Nanobody recognition of a RES domain-containing protein

The surface that this nanobody covers on its target, a RES domain-containing protein from Verrucomicrobiota, is assembled from helices, short strands and the loops between them. It offers aromatic and aliphatic side chains for packing, glycines that allow a close approach to the backbone, and charges of both signs. All structures and binding outcomes described here are computed predictions, not experimental measurements.

Target sequence: MISAWRIVQSHWAERAFDGEGARLYGGRWNPVGSPVVYLADTRALAALETLVHAEGSLRHVRYVRYEVSFAKQLVETADLSGVAEVMKGCMVSPRTQAVGTAWLARGSQPVLEVRSAIIPEEPNYLLNPRHPRFDRIKIGKAEPFAFDPRLK

Starting nanobody: QVQLQESGGGLVQAGGSLRLSCAASGTIHSDNVMGWYRQAPGKEREFVAAIRSDGITIYADSVKGRFTISRDNAKNTVYLQMNSLKPEDTAVYYCAVFRRVSSMGDVEEYWGQGTQVTVSS

Structure prediction before any mutation:
Amino acid sequence: MISAWRIVQSHWAERAFDGEGARLYGGRWNPVGSPVVYLADTRALAALETLVHAEGSLRHVRYVRYEVSFAKQLVETADLSGVAEVMKGCMVSPRTQAVGTAWLARGSQPVLEVRSAIIPEEPNYLLNPRHPRFDRIKIGKAEPFAFDPRLK
Amino acid sequence: QVQLQESGGGLVQAGGSLRLSCAASGTIHSDNVMGWYRQAPGKEREFVAAIRSDGITIYADSVKGRFTISRDNAKNTVYLQMNSLKPEDTAVYYCAVFRRVSSMGDVEEYWGQGTQVTVSS
């Protein structure tokens, strides 16, 4: 079993696993139009991924955190050999999005292992919320989460 | 806070056209997505179309080729041109504005009150 983590603002908790934000904006690993749910390998990485987009003071925002668990057999590992340099940049690349496009088109596994752009040595995971085996993924209950007040 | 005002709904015969407008006011982040969702009686709200501030568009399969979304960034207004309307398009149409709030795909969302579109056979 693999555990991964997702942090969202608490008033949007009911939308945490529909992939709509990634569909609307696109993400590093998915093109605009494709619903995808992003997970981090650790609690600390999930917090860091939230912080890089935080605007203003954290003390006015309430979060919840989910533990998400799934069997290793549901995970496909991305081939990142052609994207190693572009996946680390601040700018989203069509080449990393193509990795996600190919995964969605294959439809073989509901989970894709990729790398964090922030901490490239650590994995992130993508969920396909429309995969027939998505129901095999265990989504824990929403737990209140607050950033340490020293982070501001 | 973002406030949204839809207009342009109404009754139209099948095959006809309508143009919806939605003006957004208040504090609107420059990196936003504006869009349209719809909800028919007894059904869940469903995605129709969206347009990013940079002009990239997204359409539901059911409306591709018939509906065109556009926006005026100076007026913070989104438009939905609906052509070749079918009775199945009958719904309350809701305007929405979204703002990205994490690298993990999370958004904040603001919704209008909706405008009724009725397509008669």

Residues are numbered sequentially along each chain, not by an antibody scheme. In the starting complex, all three of the binder's complementarity-determining regions (CDRs) converge on target Leu24 and Tyr25. CDR3 reaches further, laying Met104 against the target strand around Tyr38, while binder His29 and Arg99 engage target Glu55. This design is the initial running best, and each candidate is made from the running best of the moment.

Carrying Asp31Ser + Ser102Gln, the binder is predicted to bind far worse than the running best. Binder Asp31, in CDR1, hydrogen bonds through its backbone to target Tyr25, and Ser102, in CDR3, grazes target Thr50 and His53. The candidate has no reliable pose, so its contacts cannot explain the loss.

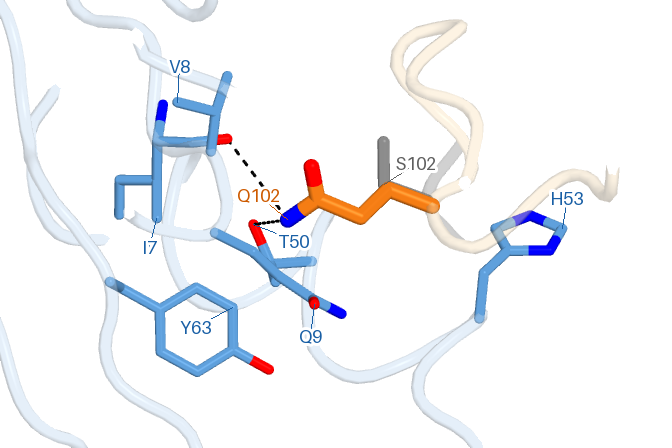
Ser102Gln near target Gln9, Thr50 and His53, with the old side chain in gray, the new one in orange and target residues in blue. Dashes in these pictures mark polar contacts in a single prediction; some don't hold up in repeat predictions, and the text doesn't count them.

For the candidate Asp31Phe + Gly105Gln, the predicted verdict is stabilizing for binding. Binder Phe31 keeps the backbone hydrogen bond to target Tyr25 and adds packing against it. In CDR3, Gly105 only brushes target Gly21 and Ala22, whereas Gln105 lies against target Ala22, Gly27 and Tyr38. Nearby, binder Ser103 gains a hydrogen bond to target His53. Both larger side chains plausibly cover surface that was left open, though their contributions cannot be separated. Both mutations pass into the new running best.

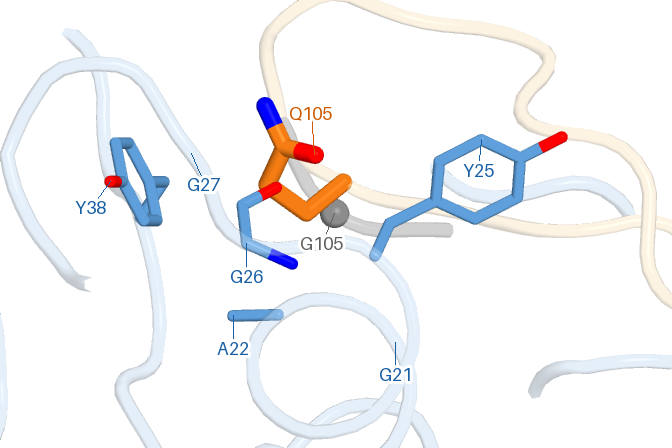
Gly105Gln among target Ala22, Gly27 and Tyr38.

What Phe98Leu + Arg100Glu + Ser102Tyr does is sharply reduce predicted binding. In the running best, these CDR3 positions rest on target Leu24, on Tyr25 and His53, and on Thr50, respectively. No dependable pose emerges. A lost ring, a reversed charge and added bulk are all possible causes.

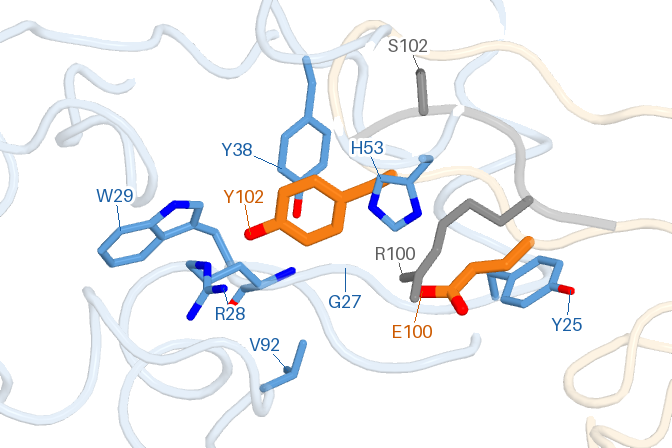
Ser102Tyr and Arg100Glu laid onto the earlier design's pose, near target Tyr25, Tyr38 and His53.

The predicted affinity of Phe31Ser + Ala50Arg + Ile58Glu marks a steep decline from the running best. The binder gives up the ring that meets target Tyr25. It also acquires charges in CDR2, where Ala50 skirts target Leu24 and Ile58 leans on target Arg23, Val32 and Gly33. Charges may be costly to bury there, but the candidate cannot be placed with confidence.

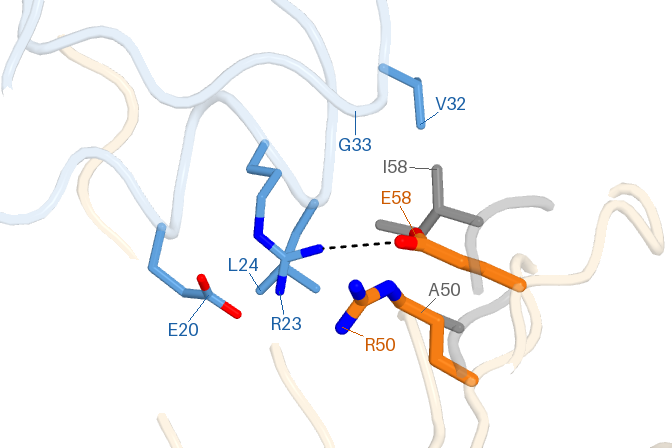
Ile58Glu and Ala50Arg beside target Arg23, Leu24 and Val32.

Relative to the running best, Ser102Gly + Asp106Gly makes the nanobody a much poorer predicted binder. Asp106, in CDR3, packs against target Val8 and Trp12 and hydrogen bonds to the backbone of target Gln9. Glycine keeps only a faint touch on Trp12, and binder Gly102 loosens the contact with target Thr50. In CDR1, His29 and Phe31 also lose their hydrogen bonds, suggesting that a more flexible CDR3 unsettles the wider interface.

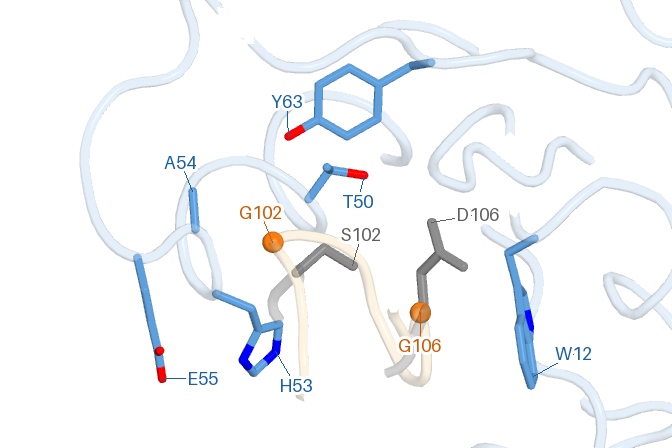
Ser102Gly and Asp106Gly near target Trp12, Thr50 and His53, with the old binder laid onto the new pose.

Given Phe31Trp + Arg100Glu + Ser103Val, binding is expected to be greatly diminished. Binder Trp31 finds no lasting contact, so a larger ring does not guarantee more packing. Glu100 stays on target Tyr25 but leaves His53. Val103 sits against target Glu49 and His53 without the hydrogen bonds that serine makes to them, probably a poor exchange at so polar a site.

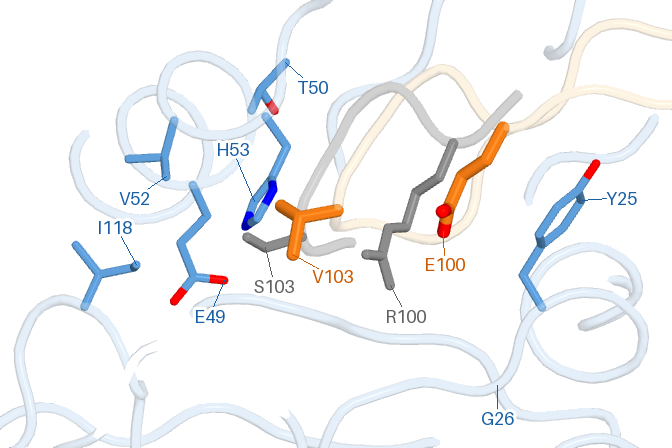
Ser103Val and Arg100Glu with target Tyr25, Glu49 and His53.

Carrying Arg99Leu + Val101Glu, the binder is predicted to bind worse than the running best. In CDR3, Glu101 keeps valine's packing on target Gln9 and adds a hydrogen bond, but Leu99 forfeits the salt bridge to target Glu55. Binder Ser103 also loses part of its hold on target Glu49. The new bond apparently cannot repay these losses.

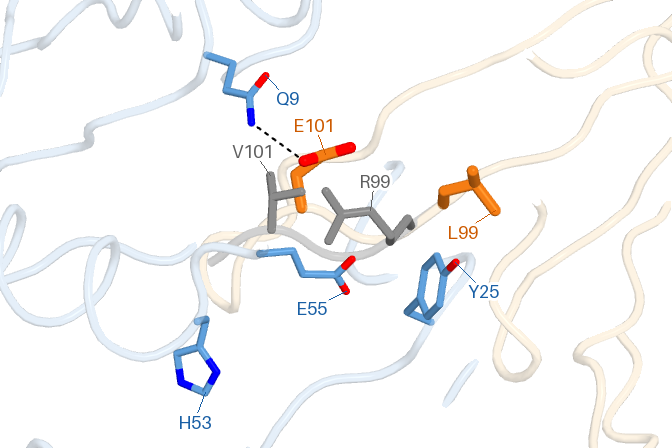
Val101Glu and Arg99Leu near target Gln9, Tyr25 and Glu55.

For Phe31Tyr + Arg52Asn + Gln105Met, the computed verdict is stabilizing for binding. Binder Tyr31 preserves the contacts with target Tyr25, while Asn52, in CDR2, gives up arginine's hydrogen bond and packing there and only skims target Val32. Met105 retains glutamine's partners and adds target Gly21, and binder Val107 gains a backbone hydrogen bond to target His11. Flexible, nonpolar methionine plausibly suits this patch of glycine, alanine and tyrosine, although its effect is not isolated. All three mutations are carried forward in the new running best.

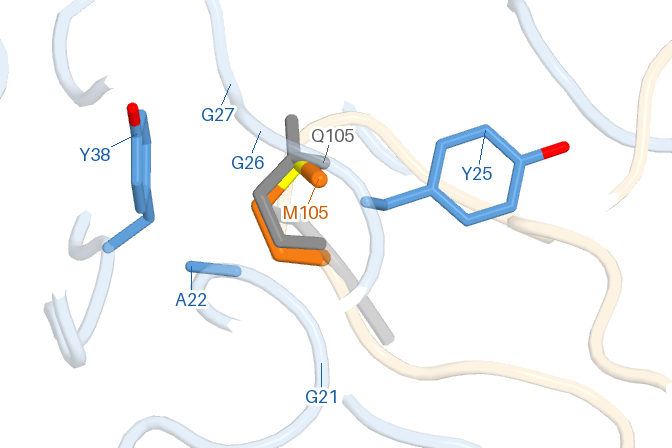
Gln105Met among target Gly21, Ala22, Gly27 and Tyr38.

The effect of Phe98Trp + Ser102Asp + Glu109Gln is a large reduction in predicted binding. Within CDR3, Trp98 extends from target Leu24 to Tyr25, and Gln109 settles on target Trp12, which glutamate hardly reaches. Asp102, however, no longer packs on target Thr50, and its neighbors Val101 and Ser103 lose contacts. A carboxylate close to target Glu49 may displace this stretch of the loop.

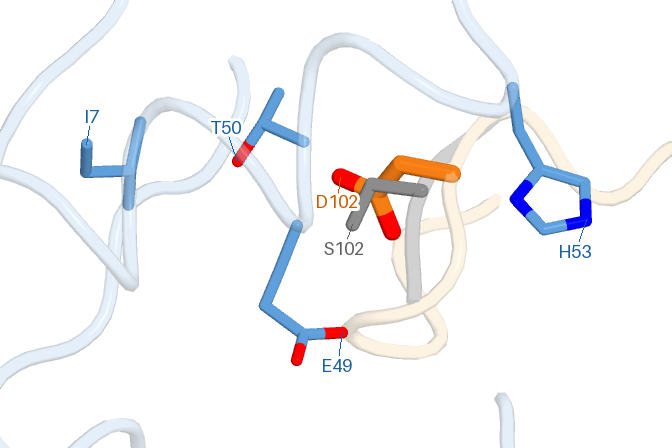
Ser102Asp beside target Ile7, Glu49, Thr50 and His53.

With Ser103Glu + Asp106Glu, computed affinity falls far below that of the running best. Binder Glu103 gains a salt bridge to target Arg28 and keeps most of serine's contacts, and Glu106 reproduces those of aspartate. Binder Val101 and Val107 let go of target Gln9 and His11, but the contacts hardly account for so large a drop. Repulsion between binder Glu103 and target Glu49 is one possible reason.

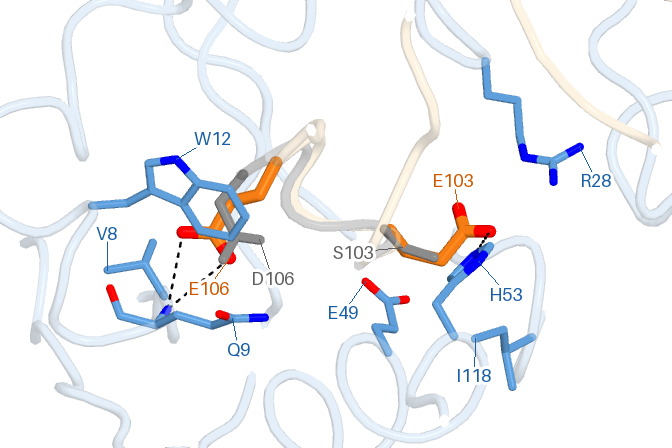
Ser103Glu and Asp106Glu with target Val8, Trp12, Arg28 and Glu49.

Relative to the running best, His29Tyr + Asp106Ser yields a far poorer predicted binder. Tyr29, in CDR1, lacks histidine's hydrogen bond to target Glu55. Ser106 still meets target Val8 but loses Trp12 and the Gln9 backbone. Polar anchors thus disappear at separate sites, and either loss could matter.

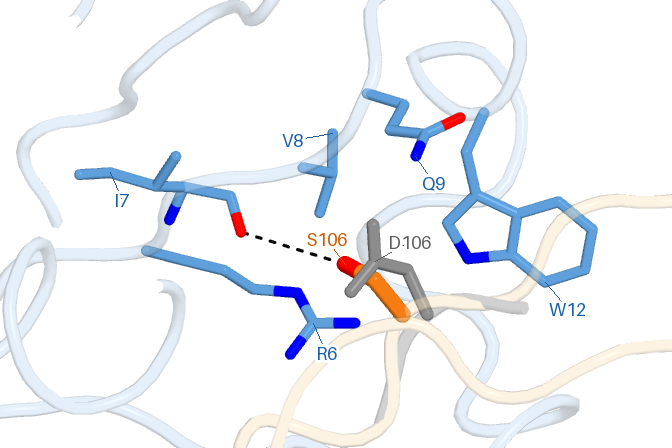
Asp106Ser near target Val8, Gln9 and Trp12.

Given Ile56Trp + Asp106Gly, much weaker binding is expected. Ile56, the CDR2 residue resting on target Val32, becomes far bulkier, and position 106 loses the side chain that serves target Val8, Gln9 and Trp12. The pose is too uncertain to interpret, though the result agrees with the earlier changes at 106.

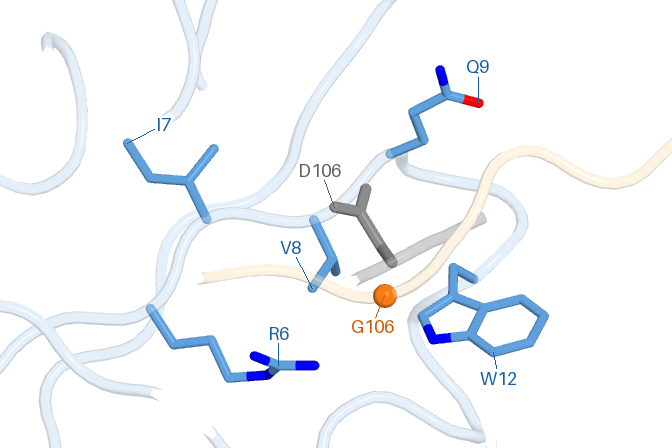
Asp106Gly beside target Arg6, Val8, Gln9 and Trp12.

Carrying Met105Gly + Asp106Leu, the binder is predicted to bind far worse than the running best. Gly105 vacates the patch that methionine covers, and Leu106 packs on target Gln9 without aspartate's hydrogen bond or its contacts with target Val8 and Trp12. Binder Ser103 also loosens from target Glu49, which suggests that these CDR3 residues help position one another.

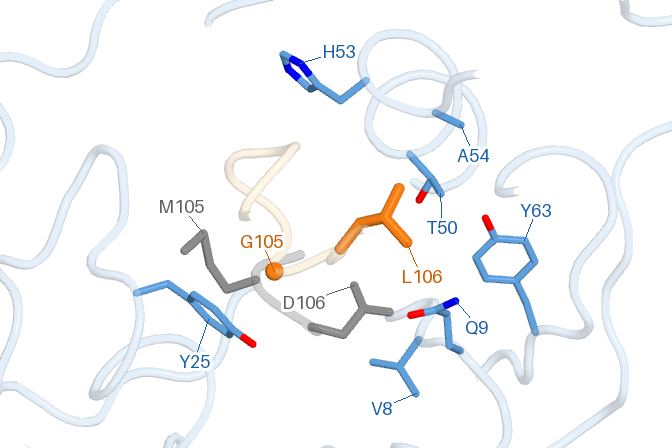
Asp106Leu and Met105Gly with target Val8, Gln9 and Tyr25.

For Ser102Gln + Met104Phe, the predicted verdict is strongly destabilizing for binding. Binder Gln102 leaves target Thr50 for Ala54 and Glu55. Phe104 keeps the backbone hydrogen bond to target Arg6 but trades packing on Arg6 and Leu39 for His53. Between them, binder Ser103 loses its hydrogen bonds to target Glu49. The larger side chains seem to make their new contacts at the expense of the loop's fit.

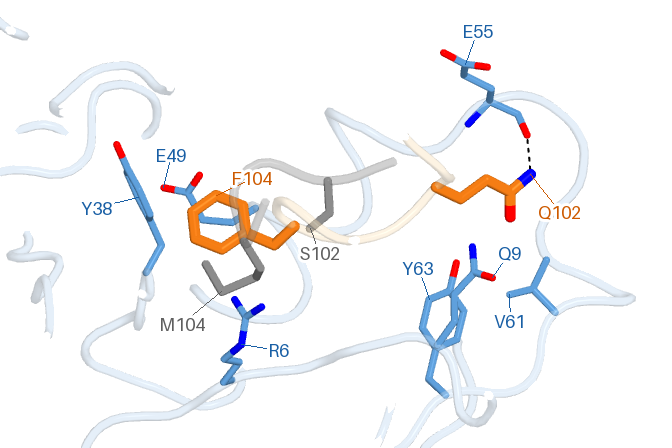
Met104Phe and Ser102Gln among target Arg6, Tyr38, Glu49 and Glu55.

What Asn52Ile + Arg99Ser does is cut predicted binding severely. Binder Asn52 has only a glancing contact with target Val32, whereas Arg99 supplies the salt bridge to target Glu55. Losing arginine is the likelier cause, but without a trustworthy pose this remains a guess.

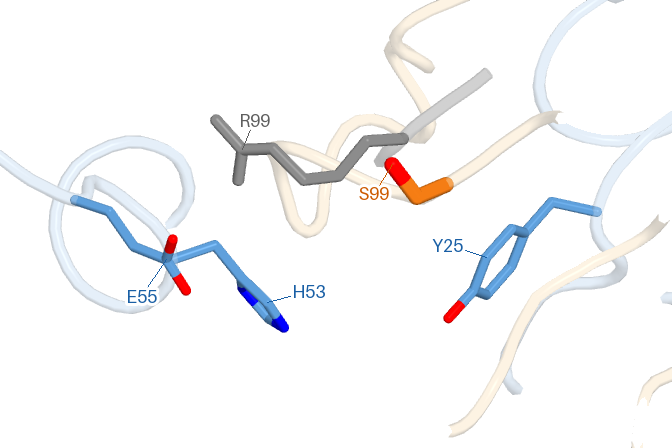
Arg99Ser near target Tyr25, His53 and Glu55.

The predicted affinity of Tyr31Arg + Ser103Arg + Met105Phe shows no real departure from the running best. Binder Arg31 keeps the backbone hydrogen bond to target Tyr25 but not the packing. Arg103 replaces serine's hydrogen bonds with a salt bridge to target Glu49 and reaches target Val52 and Ile118, while approaching the like charge of target Arg28. Phe105 covers methionine's patch along with target Tyr25 and Gly26. Gains and losses may cancel, and the mutations are not carried forward.

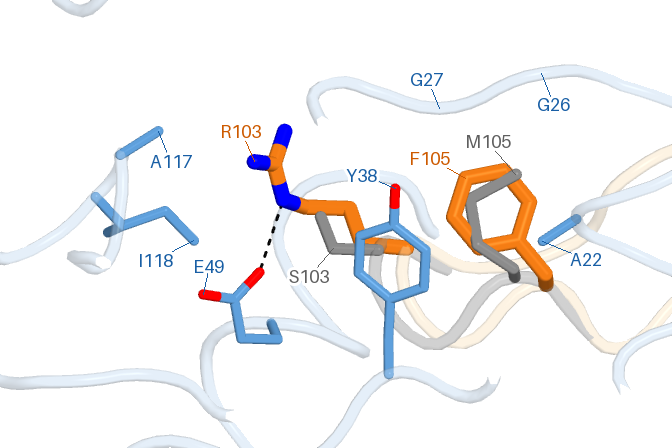
Met105Phe and Ser103Arg with target Ala22, Tyr38, Glu49 and Ile118.

Relative to the running best, Arg99Asn + Ser103Pro makes the nanobody a poorer predicted binder. Asn99 cannot form the salt bridge to target Glu55. Pro103 still rests on target Glu49 and His53, but it has neither a hydroxyl nor a backbone NH, and serine's hydrogen bonds vanish. Both polar losses plausibly contribute.

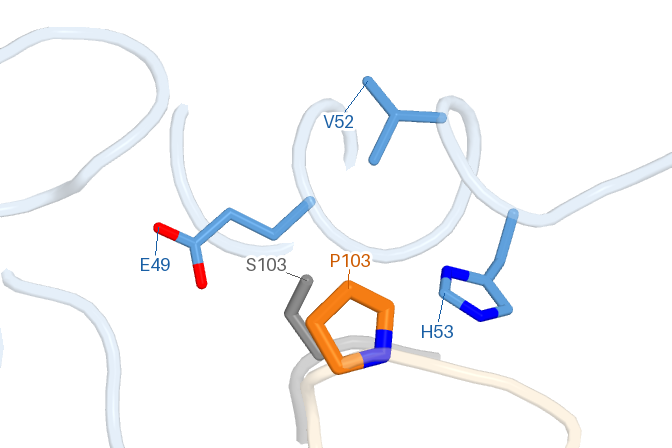
Ser103Pro beside target Glu49, Val52 and His53.

Given Tyr31Thr + Phe98Ile + Arg100Glu, binding is expected to be greatly diminished. Binder Thr31 exchanges packing on target Tyr25 for a side-chain hydrogen bond, Ile98 stays on target Leu24, and Glu100 touches target His53 as well as Tyr25. In the binder's framework, Tyr37 loses its hydrogen bond to target Glu20. These modest shifts explain little, and the cost may lie in the missing rings or in a negative charge near the target's glutamates.

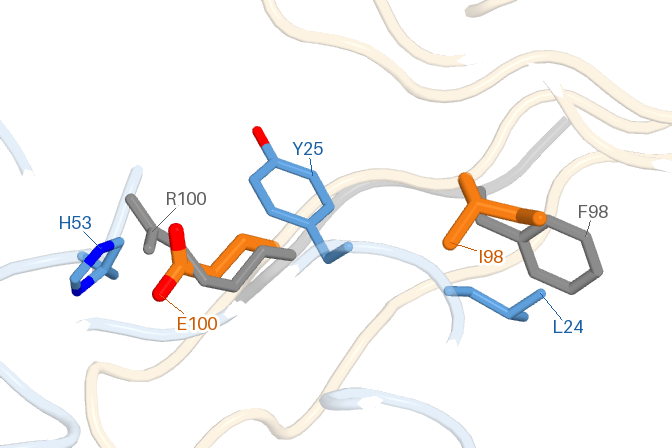
Arg100Glu and Phe98Ile near target Leu24, Tyr25 and His53.

The best design overall is the candidate produced by Phe31Tyr + Arg52Asn + Gln105Met, which differs from the start by Asp31Tyr + Arg52Asn + Gly105Met. It is predicted to bind better than the starting nanobody, and its interface is modelled with moderate confidence.

Final nanobody: QVQLQESGGGLVQAGGSLRLSCAASGTIHSYNVMGWYRQAPGKEREFVAAINSDGITIYADSVKGRFTISRDNAKNTVYLQMNSLKPEDTAVYYCAVFRRVSSMMDVEEYWGQGTQVTVSS

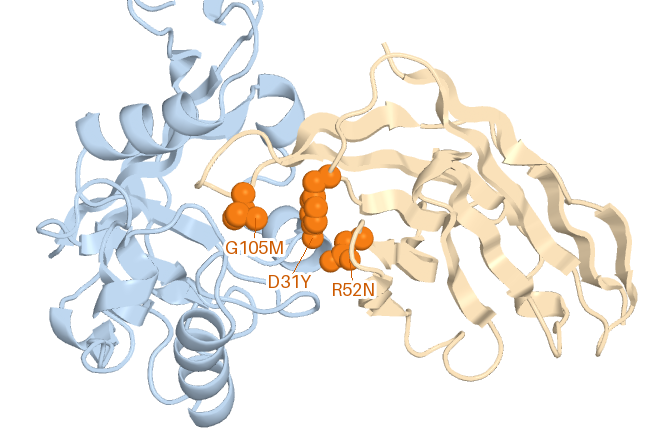
The whole final complex, with the target in pale blue, the binder in pale orange and the side chains that differ from the start as orange spheres.

Every candidate combines mutations, so the preferences of single positions are inferences. The predictions favor a substantial uncharged side chain at binder position 105, such as methionine or glutamine, against target Ala22, Gly27 and Tyr38, with phenylalanine also plausible. They favor phenylalanine or tyrosine at binder position 31 against target Tyr25, while arginine at 52 appears dispensable. Binder Val33, Ile56, Ile58 and Phe98 supply the surrounding nonpolar packing on target Leu24 and Val32.

CDR3 carries most of the interface. There the predictions favor keeping Arg99 opposite target Glu55, Arg100 on target Tyr25, a small serine at 102, a flexible methionine at 104, and aspartate at 106 beside target Val8, Gln9 and Trp12. Position 103 does best with a polar partner for target Glu49, either serine or possibly arginine. The predictions disfavor acidic residues from 100 to 103, added bulk at 102 or 104, and glycine at 102, 105 or 106. On this surface, they favor covering open patches while leaving the loop's existing polar anchors in place.